Client: The site on this target, a DUF1499 domain-containing protein, is a strand beside a helix, with greasy side chains scattered among charged ones. How does a small binder cover the first kind while satisfying the second?

The target sequence is MAYLREEKENLEVSYPIKILWDKIPKALEKLKWTTEEKEEAKFHLTVKTKGAFLSYSSTMMIDLIVVDKNTTKMSIAAETPVTTITSIADYGRTRERIDMFVTTLAKLMETPKKNASQNQST

The starting minibinder is EDELILRVRKDGLTLSQKGPGYFTLKEVFKLMEYVFPPKSPEYKKVKELSKKYEDEAQKKLGLDELKDIVKELNEEFKDTPGFDISVEKVDN

Predicted structure:
Amino acid sequence: MAYLREEKENLEVSYPIKILWDKIPKALEKLKWTTEEKEEAKFHLTVKTKGAFLSYSSTMMIDLIVVDKNTTKMSIAAETPVTTITSIADYGRTRERIDMFVTTLAKLMETPKKNASQNQST
Amino acid sequence: EDELILRVRKDGLTLSQKGPGYFTLKEVFKLMEYVFPPKSPEYKKVKELSKKYEDEAQKKLGLDELKDIVKELNEEFKDTPGFDISVEKVDN
Repeated sequence: MAYLREEKENLEVSYPIKILWDKIPKALEKLKWTTEEKEEAKFHLTVKTKGAFLSYSSTMMIDLIVVDKNTTKMSIAAETPVTTITSIADYGRTRERIDMFVTTLAKLMETPKKNASQNQST
Repeated sequence: EDELILRVRKDGLTLSQKGPGYFTLKEVFKLMEYVFPPKSPEYKKVKELSKKYEDEAQKKLGLDELKDIVKELNEEFKDTPGFDISVEKVDN
């Protein structure tokens, strides 16, 4: 028997939507997570996290919405398929993956840089 | 009934969450953790506080309790440049 473990996070971030959007791929690269779908016009990403033996990867959906010119709402939804057996072993892992993403992204944003960050080796 | 907004600031970054008139300690500490690098002294201090208060982590804290808590947290992290945490009622 299989089902989905789900976790969500909603944050307002003090950056314009385009700046935040351009930083997200850099955060994903640091985590070595794969972009499965990217909709530039809607600021929507579907991401696959790393899995391991007996630990399914998570599918993470990230959506950005303008709040104002300097503030963006970031909505994150992550889900992990689990079986009855793996649900015990995976306890808390879906939430942990959201936390890893947010912390990684925040580290990239704490020293505000304009588009000059695109000059970094990626 | 009145929504609250919790804000954490670090060096030009503000992260905010809206809550339904309360936040838990777990939510407060999680928002703080987001702005500190995992190997930093500040991250370790938040983790220590989280463990110290883990029995109270899910308690729902209203605005008055949160104002006292954020005041104490700002004092605890007073030596951390560019950091502050605040809570206020959302104006509807």

Consultant: Every structure and outcome here comes from a model's predictions, with nothing measured at the bench. Initially, the binder's second strand pairs with the target's strand, and its first helix meets the target's helix. We compare each variant with the reference, the best design so far.

Client: What does S16N do? Binder Ser16 forms a backbone hydrogen bond with target Glu12.

Consultant: The variant is much less likely to bind, by the model, and has no reliable placement. Asparagine often suits strands poorly, so it may disturb the pairing.

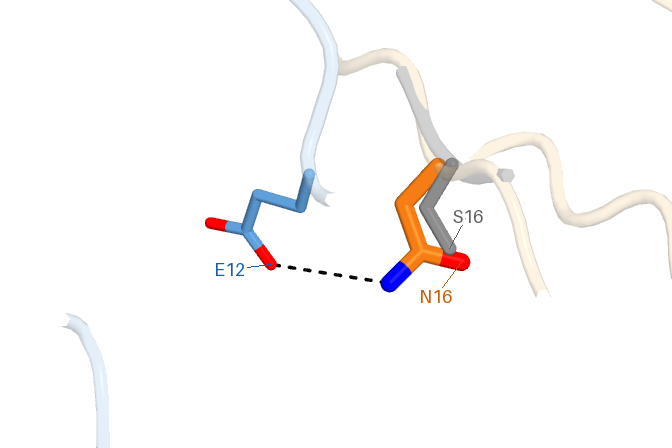
S16N beside target Glu12, with the old side chain in gray, the new in orange and target residues in blue. These views use one predicted model apiece and draw its polar contacts as dashes; the text counts only contacts that most of the models share.

Client: And L13K? Binder Leu13 rests against target Tyr15 and Ala106.

Consultant: Predicted binding becomes much less likely, with no dependable pose. Burying a charge in this hydrophobic patch is probably costly.

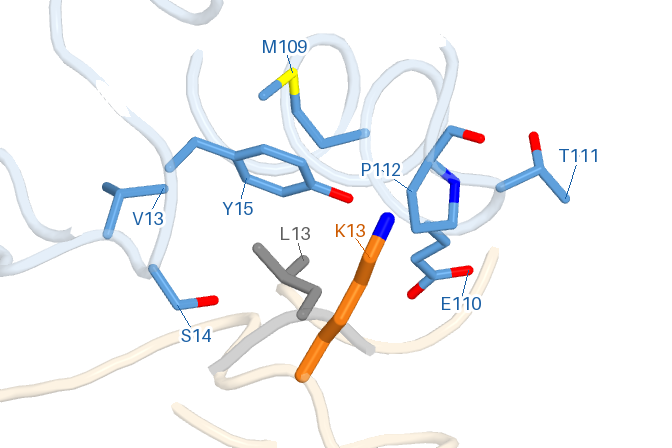
L13K laid onto the earlier pose, near target Val13, Tyr15 and Met109.

Client: What about L15H with V35H? Binder Leu15 contacts target Val13, while binder Val35 grazes target Glu110.

Consultant: By the model, this pair is far less likely to bind, and its position is uncertain. Polar histidine may be a poor partner for target Val13, but either replacement could be responsible.

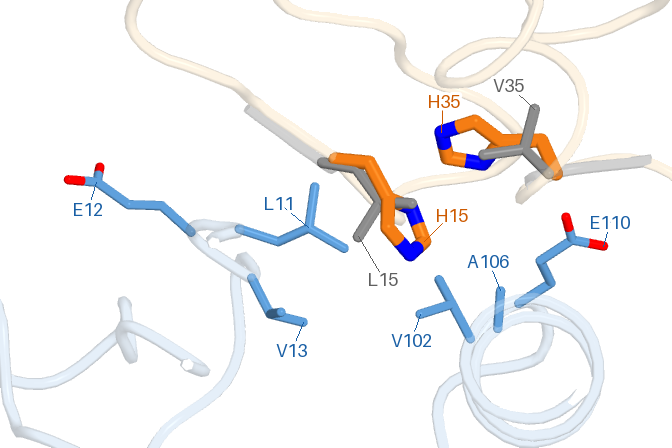
L15H and V35H laid onto the earlier pose, near target Val13, Ala106 and Glu110.

Client: Take S16A with E56L. Binder Ser16 pairs with target Glu12, and Glu56, in the binder's second helix, has no lasting target contact.

Consultant: The model finds it about as likely to bind, so the reference stays. Binder Ala16 keeps the backbone bond and Leu56 makes no regular contact. The serine hydroxyl seems dispensable.

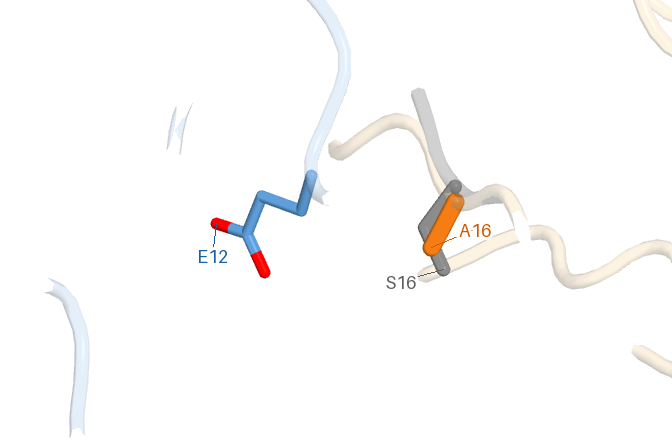
S16A beside target Glu12.

Client: How about L13F with E33D? Binder Leu13 lies against target Tyr15 and Ala106, and binder Glu33 brushes target Thr103.

Consultant: That variant is less likely to bind, by the model. Without a trustworthy pose, contacts cannot tell us which replacement matters.

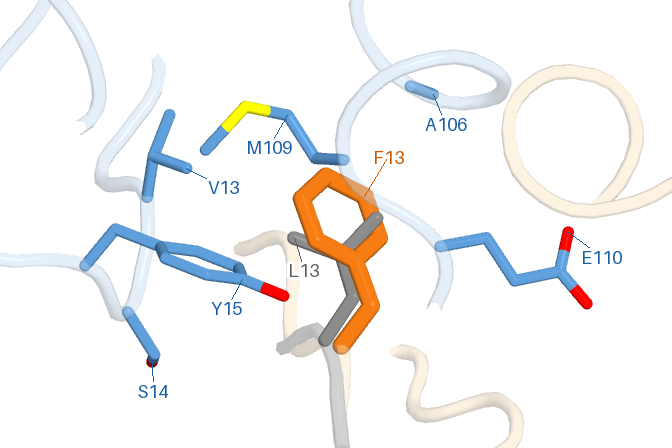
L13F near target Tyr15, Ala106 and Met109.

Client: Suppose L13F comes with D11N. Binder Leu13 has those same partners, and Asp11, in a binder loop, only skims target Glu110.

Consultant: The model rates this more likely to bind, and it becomes the reference. Binder Asn11 hydrogen-bonds to target Glu110 and pairs backbones with target Thr111. Binder Phe13 adds target Val13 and Met109 to its contacts, and binder Lys10 gains a salt bridge to target Glu110. Removing an acid beside a glutamate plausibly helps, though neither replacement is tested alone.

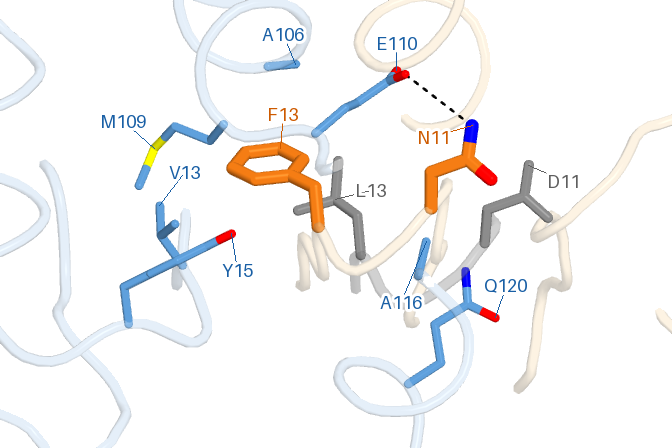
L13F and D11N near target Val13, Tyr15, Met109 and Glu110.

Client: What of V35N? Val35, in the binder's first helix, lightly touches target Ala106 and Glu110.

Consultant: Binding is much less likely, by the model. Binder Asn35 has no persistent target contact, and binder Thr14 stops resting against target Ser14. Such small losses hardly explain the drop; perhaps valine supports the binder's own fold.

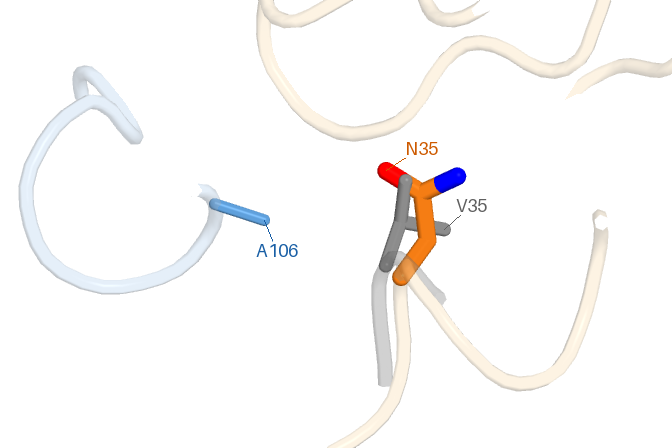
V35N near target Ala106.

Client: And Q17K? Binder Gln17 hydrogen-bonds to target Glu9 and leans on target Leu11.

Consultant: This one is more likely to bind, the model says, and is the new reference. Binder Lys17 forms a salt bridge with target Glu9 and a hydrogen bond to the backbone of target Asn10. Complementary charge probably secures this end of the strand.

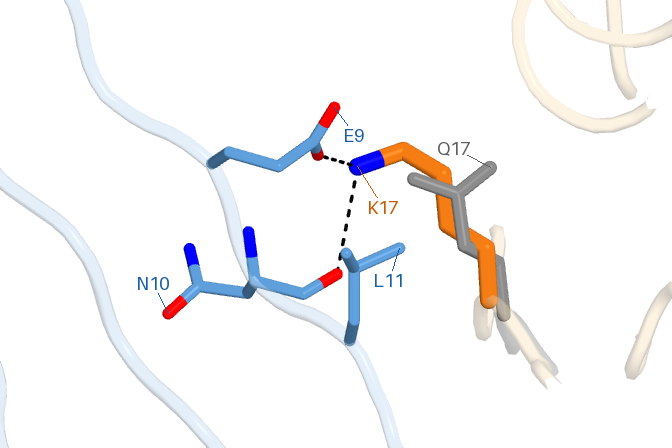
Q17K with target Glu9, Asn10 and Leu11.

Client: What about K10F with S16V? Binder Lys10 has its salt bridge to target Glu110, and binder Ser16 its backbone bond to target Glu12.

Consultant: The predicted chance of binding falls sharply, and no clear pose emerges. Phenylalanine cannot supply the charge, and valine may be too bulky at binder position 16; the effects cannot be separated.

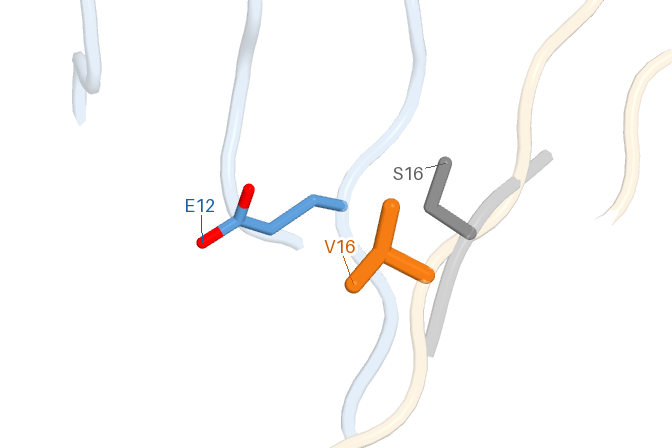
S16V beside target Glu12.

Client: Consider Y34H with F36I. Binder Tyr34 hydrogen-bonds to target Glu9 and covers target Leu11, Asp99 and Val102. Binder Phe36 just reaches target Thr103.

Consultant: By the model, it is much less likely to bind, with no settled arrangement. Histidine may be too small to span the target's strand and helix, although losing the phenylalanine could also matter.

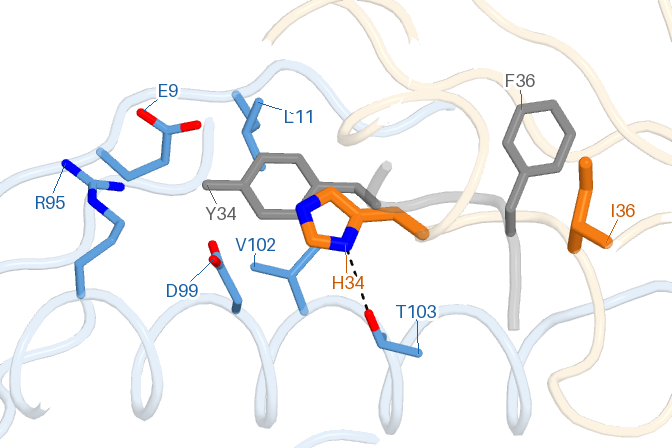
Y34H and F36I near target Glu9, Leu11, Val102 and Thr103.

Client: And F13L with P37D? Binder Phe13 touches target Val13, Tyr15, Ala106, Met109 and Glu110, while Pro37, in a binder loop, has no regular partner.

Consultant: The pair is more likely to bind, by the model, and becomes the reference. Binder Asp37 forms a salt bridge with target Lys107. Binder Leu13 keeps only target Tyr15 and Ala106, while binder Leu15 regains target Val13. The new charge pair may help, as may a better-seated strand.

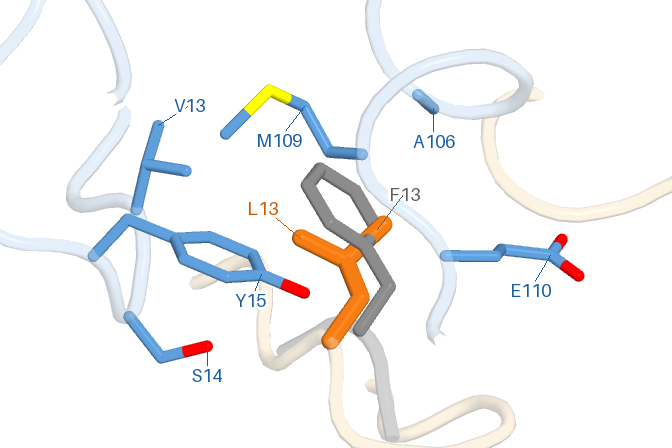
F13L near target Tyr15, Ala106 and Met109.

Client: What about S16A with Y43R? Binder Ser16 still pairs with target Glu12, and Tyr43, in the binder's second helix, makes no sustained target contact.

Consultant: The model judges it more likely to bind, so both replacements carry forward. Binder Ala16 keeps the pairing, and binder Arg43 and Tyr34 each gain a hydrogen bond involving target Thr103. Since S16A appeared in a neutral variant earlier, the arginine's long reach is the likelier cause, though it is not isolated.

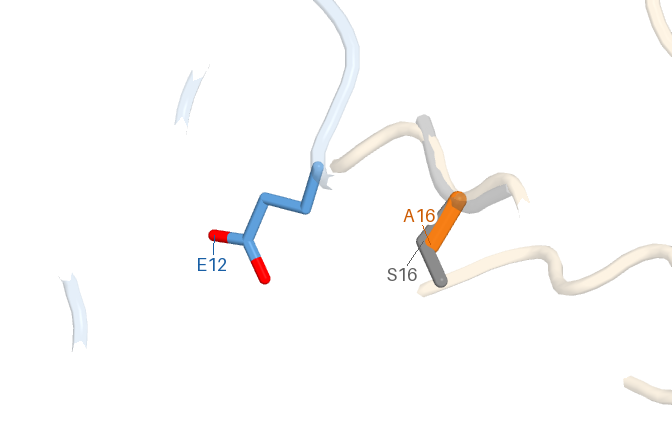
S16A beside target Glu12.

Client: How does K30R with E72L fare? Binder Lys30 forms a salt bridge with target Asp99, and Glu72, in the binder's third helix, has no stable target contact.

Consultant: Its predicted likelihood of binding is about the same, and the reference stands. Binder Arg30 trades the bridge for contact with the like-charged target Arg95, while Leu72 stays uninvolved. That bridge appears to be optional.

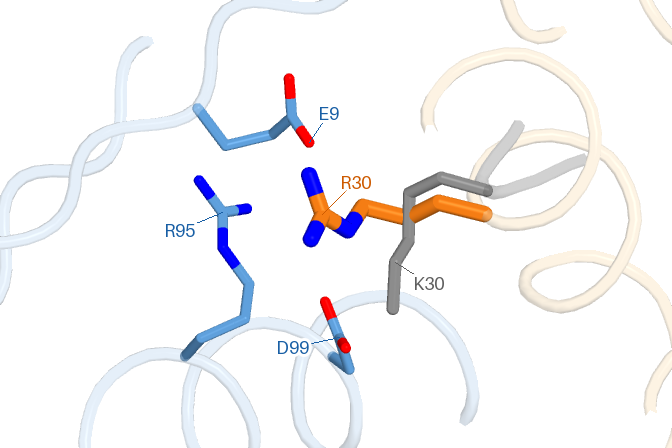
K30R near target Arg95 and Asp99.

Client: And T14D with L15I? Binder Thr14 hydrogen-bonds with target Ser14, backbone to backbone, and binder Leu15 contacts target Val13.

Consultant: This variant is less likely to bind, by the model. Both new residues keep their partners, but binder Leu13 shifts from target Tyr15 to Met109, and binder Lys17 loses target Leu11. Aspartate's poor fit in strands or isoleucine's branching may unsettle the pairing.

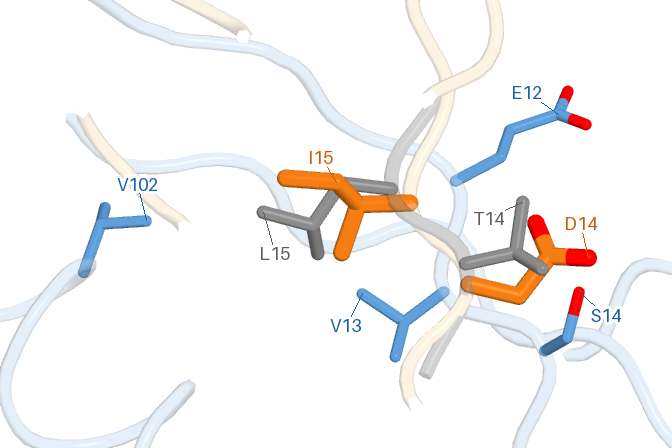
T14D and L15I near target Val13 and Ser14.

Client: Take K30Y with L31A. Binder Lys30 bridges to target Asp99, and binder Leu31 grazes target Leu11.

Consultant: The model finds binding about equally likely, leaving the reference unchanged. Binder Tyr30 rests against target Arg95, and Ala31 loses touch with the target. Binder Arg43 now bridges to target Asp99, perhaps compensating for the lysine.

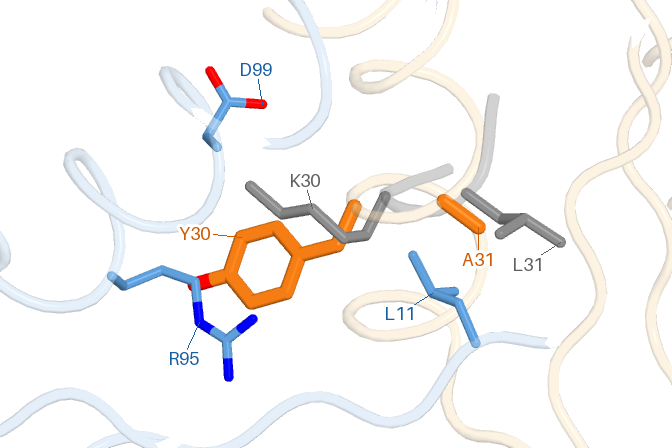
K30Y and L31A near target Leu11, Arg95 and Asp99.

Client: What about L13I with P81F? Binder Leu13 sits against target Tyr15 and Ala106, and Pro81, in a binder loop, brushes target Lys113.

Consultant: By the model, binding is far less likely. Binder Ile13 touches target Ala106 and Met109 but misses Tyr15, and binder Phe81 holds no contact. Branching near the backbone may suit this patch poorly, or removing proline may disturb the loop.

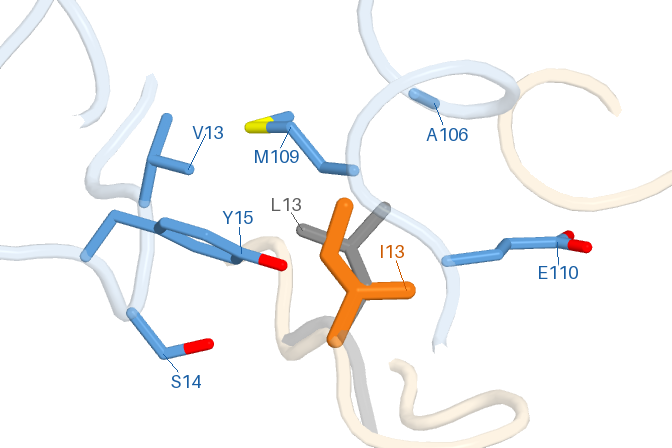
L13I near target Tyr15, Ala106 and Met109.

Client: And N11G with Y34K? Binder Asn11 engages target Glu110, Thr111 and Lys113. Binder Tyr34 engages target Glu9, Leu11, Asp99, Val102 and Thr103.

Consultant: The variant is much less likely to bind, by the model, and cannot be placed reliably. Glycine removes the amide and lysine removes the ring, so two anchors probably go at once.

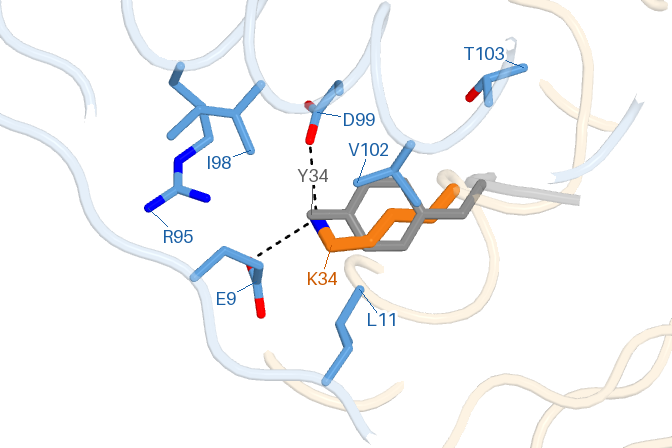
Y34K near target Glu9, Leu11, Asp99 and Val102.

Client: What happens with T14S and L15K? Binder Thr14 pairs with target Ser14, and binder Leu15 lies against target Val13.

Consultant: The model makes this far less likely to bind, with no convincing pose. As with histidine, a polar residue at binder position 15 may clash with the greasy surface, but serine could contribute.

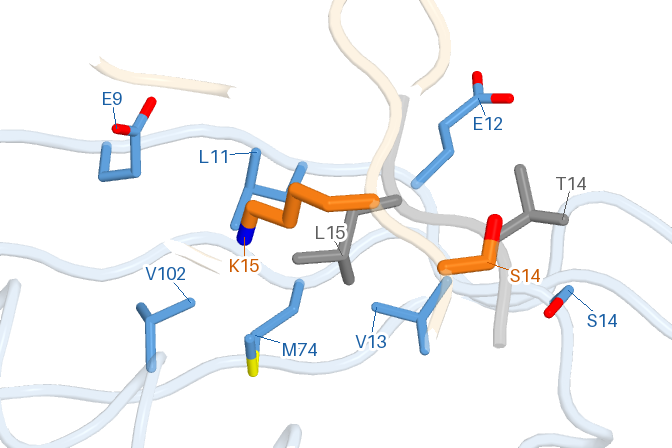
T14S and L15K laid onto the earlier pose, near target Leu11, Val13 and Ser14.

Client: And L31W? Binder Leu31 makes only slight contact with target Leu11.

Consultant: It is less likely to bind, by the model. Binder Trp31 does press against target Leu11, but binder Lys17 loses its contacts with target Asn10 and Leu11. The large ring probably crowds that lysine.

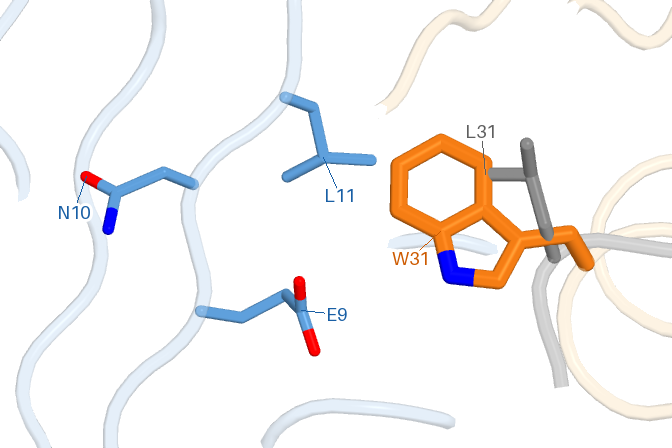
L31W near target Glu9, Asn10 and Leu11.

Client: Which design comes out best overall?

Consultant: The one carrying D11N, S16A, Q17K, P37D and Y43R, with Leu13 restored. By the model, it is far more likely to bind than the starting design, and its interface is predicted with confidence.

Its sequence is EDELILRVRKNGLTLAKKGPGYFTLKEVFKLMEYVFDPKSPERKKVKELSKKYEDEAQKKLGLDELKDIVKELNEEFKDTPGFDISVEKVDN

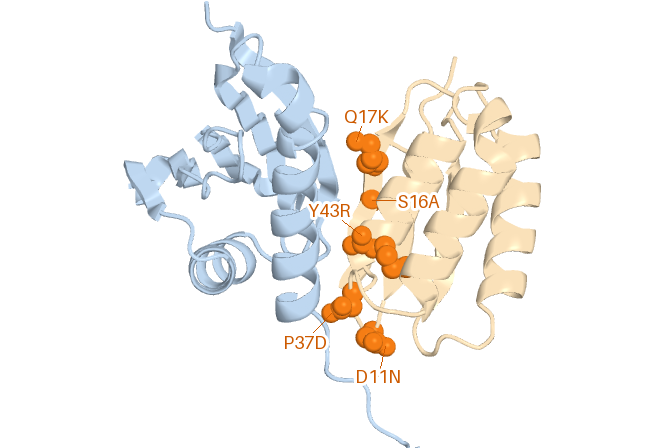
The final complex, with the target pale blue, the binder pale orange and side chains that differ from the start as orange spheres.

Client: So what does this target want from a binder?

Consultant: The predictions favor a strand that pairs with target Glu12 and Ser14, with threonine at binder position 14 and serine or alanine at 16. Its hydrophobic core is binder Leu13 against target Tyr15 and Ala106, binder Leu15 against target Val13, and binder Tyr34 spanning target Leu11 and Val102.

Around that core, they favor matched polar partners: binder Lys10 and Asn11 for target Glu110, binder Lys17 for target Glu9, binder Asp37 for target Lys107, and binder Arg43 for target Thr103. Of these, only Lys17 is tested alone. Binder position 30 is tolerant.

They disfavor lysine at binder position 13, asparagine at 16 or 35, and tryptophan at 31. From paired replacements, and so less certainly, they also argue against polar residues at 15 and against giving up the tyrosine at 34.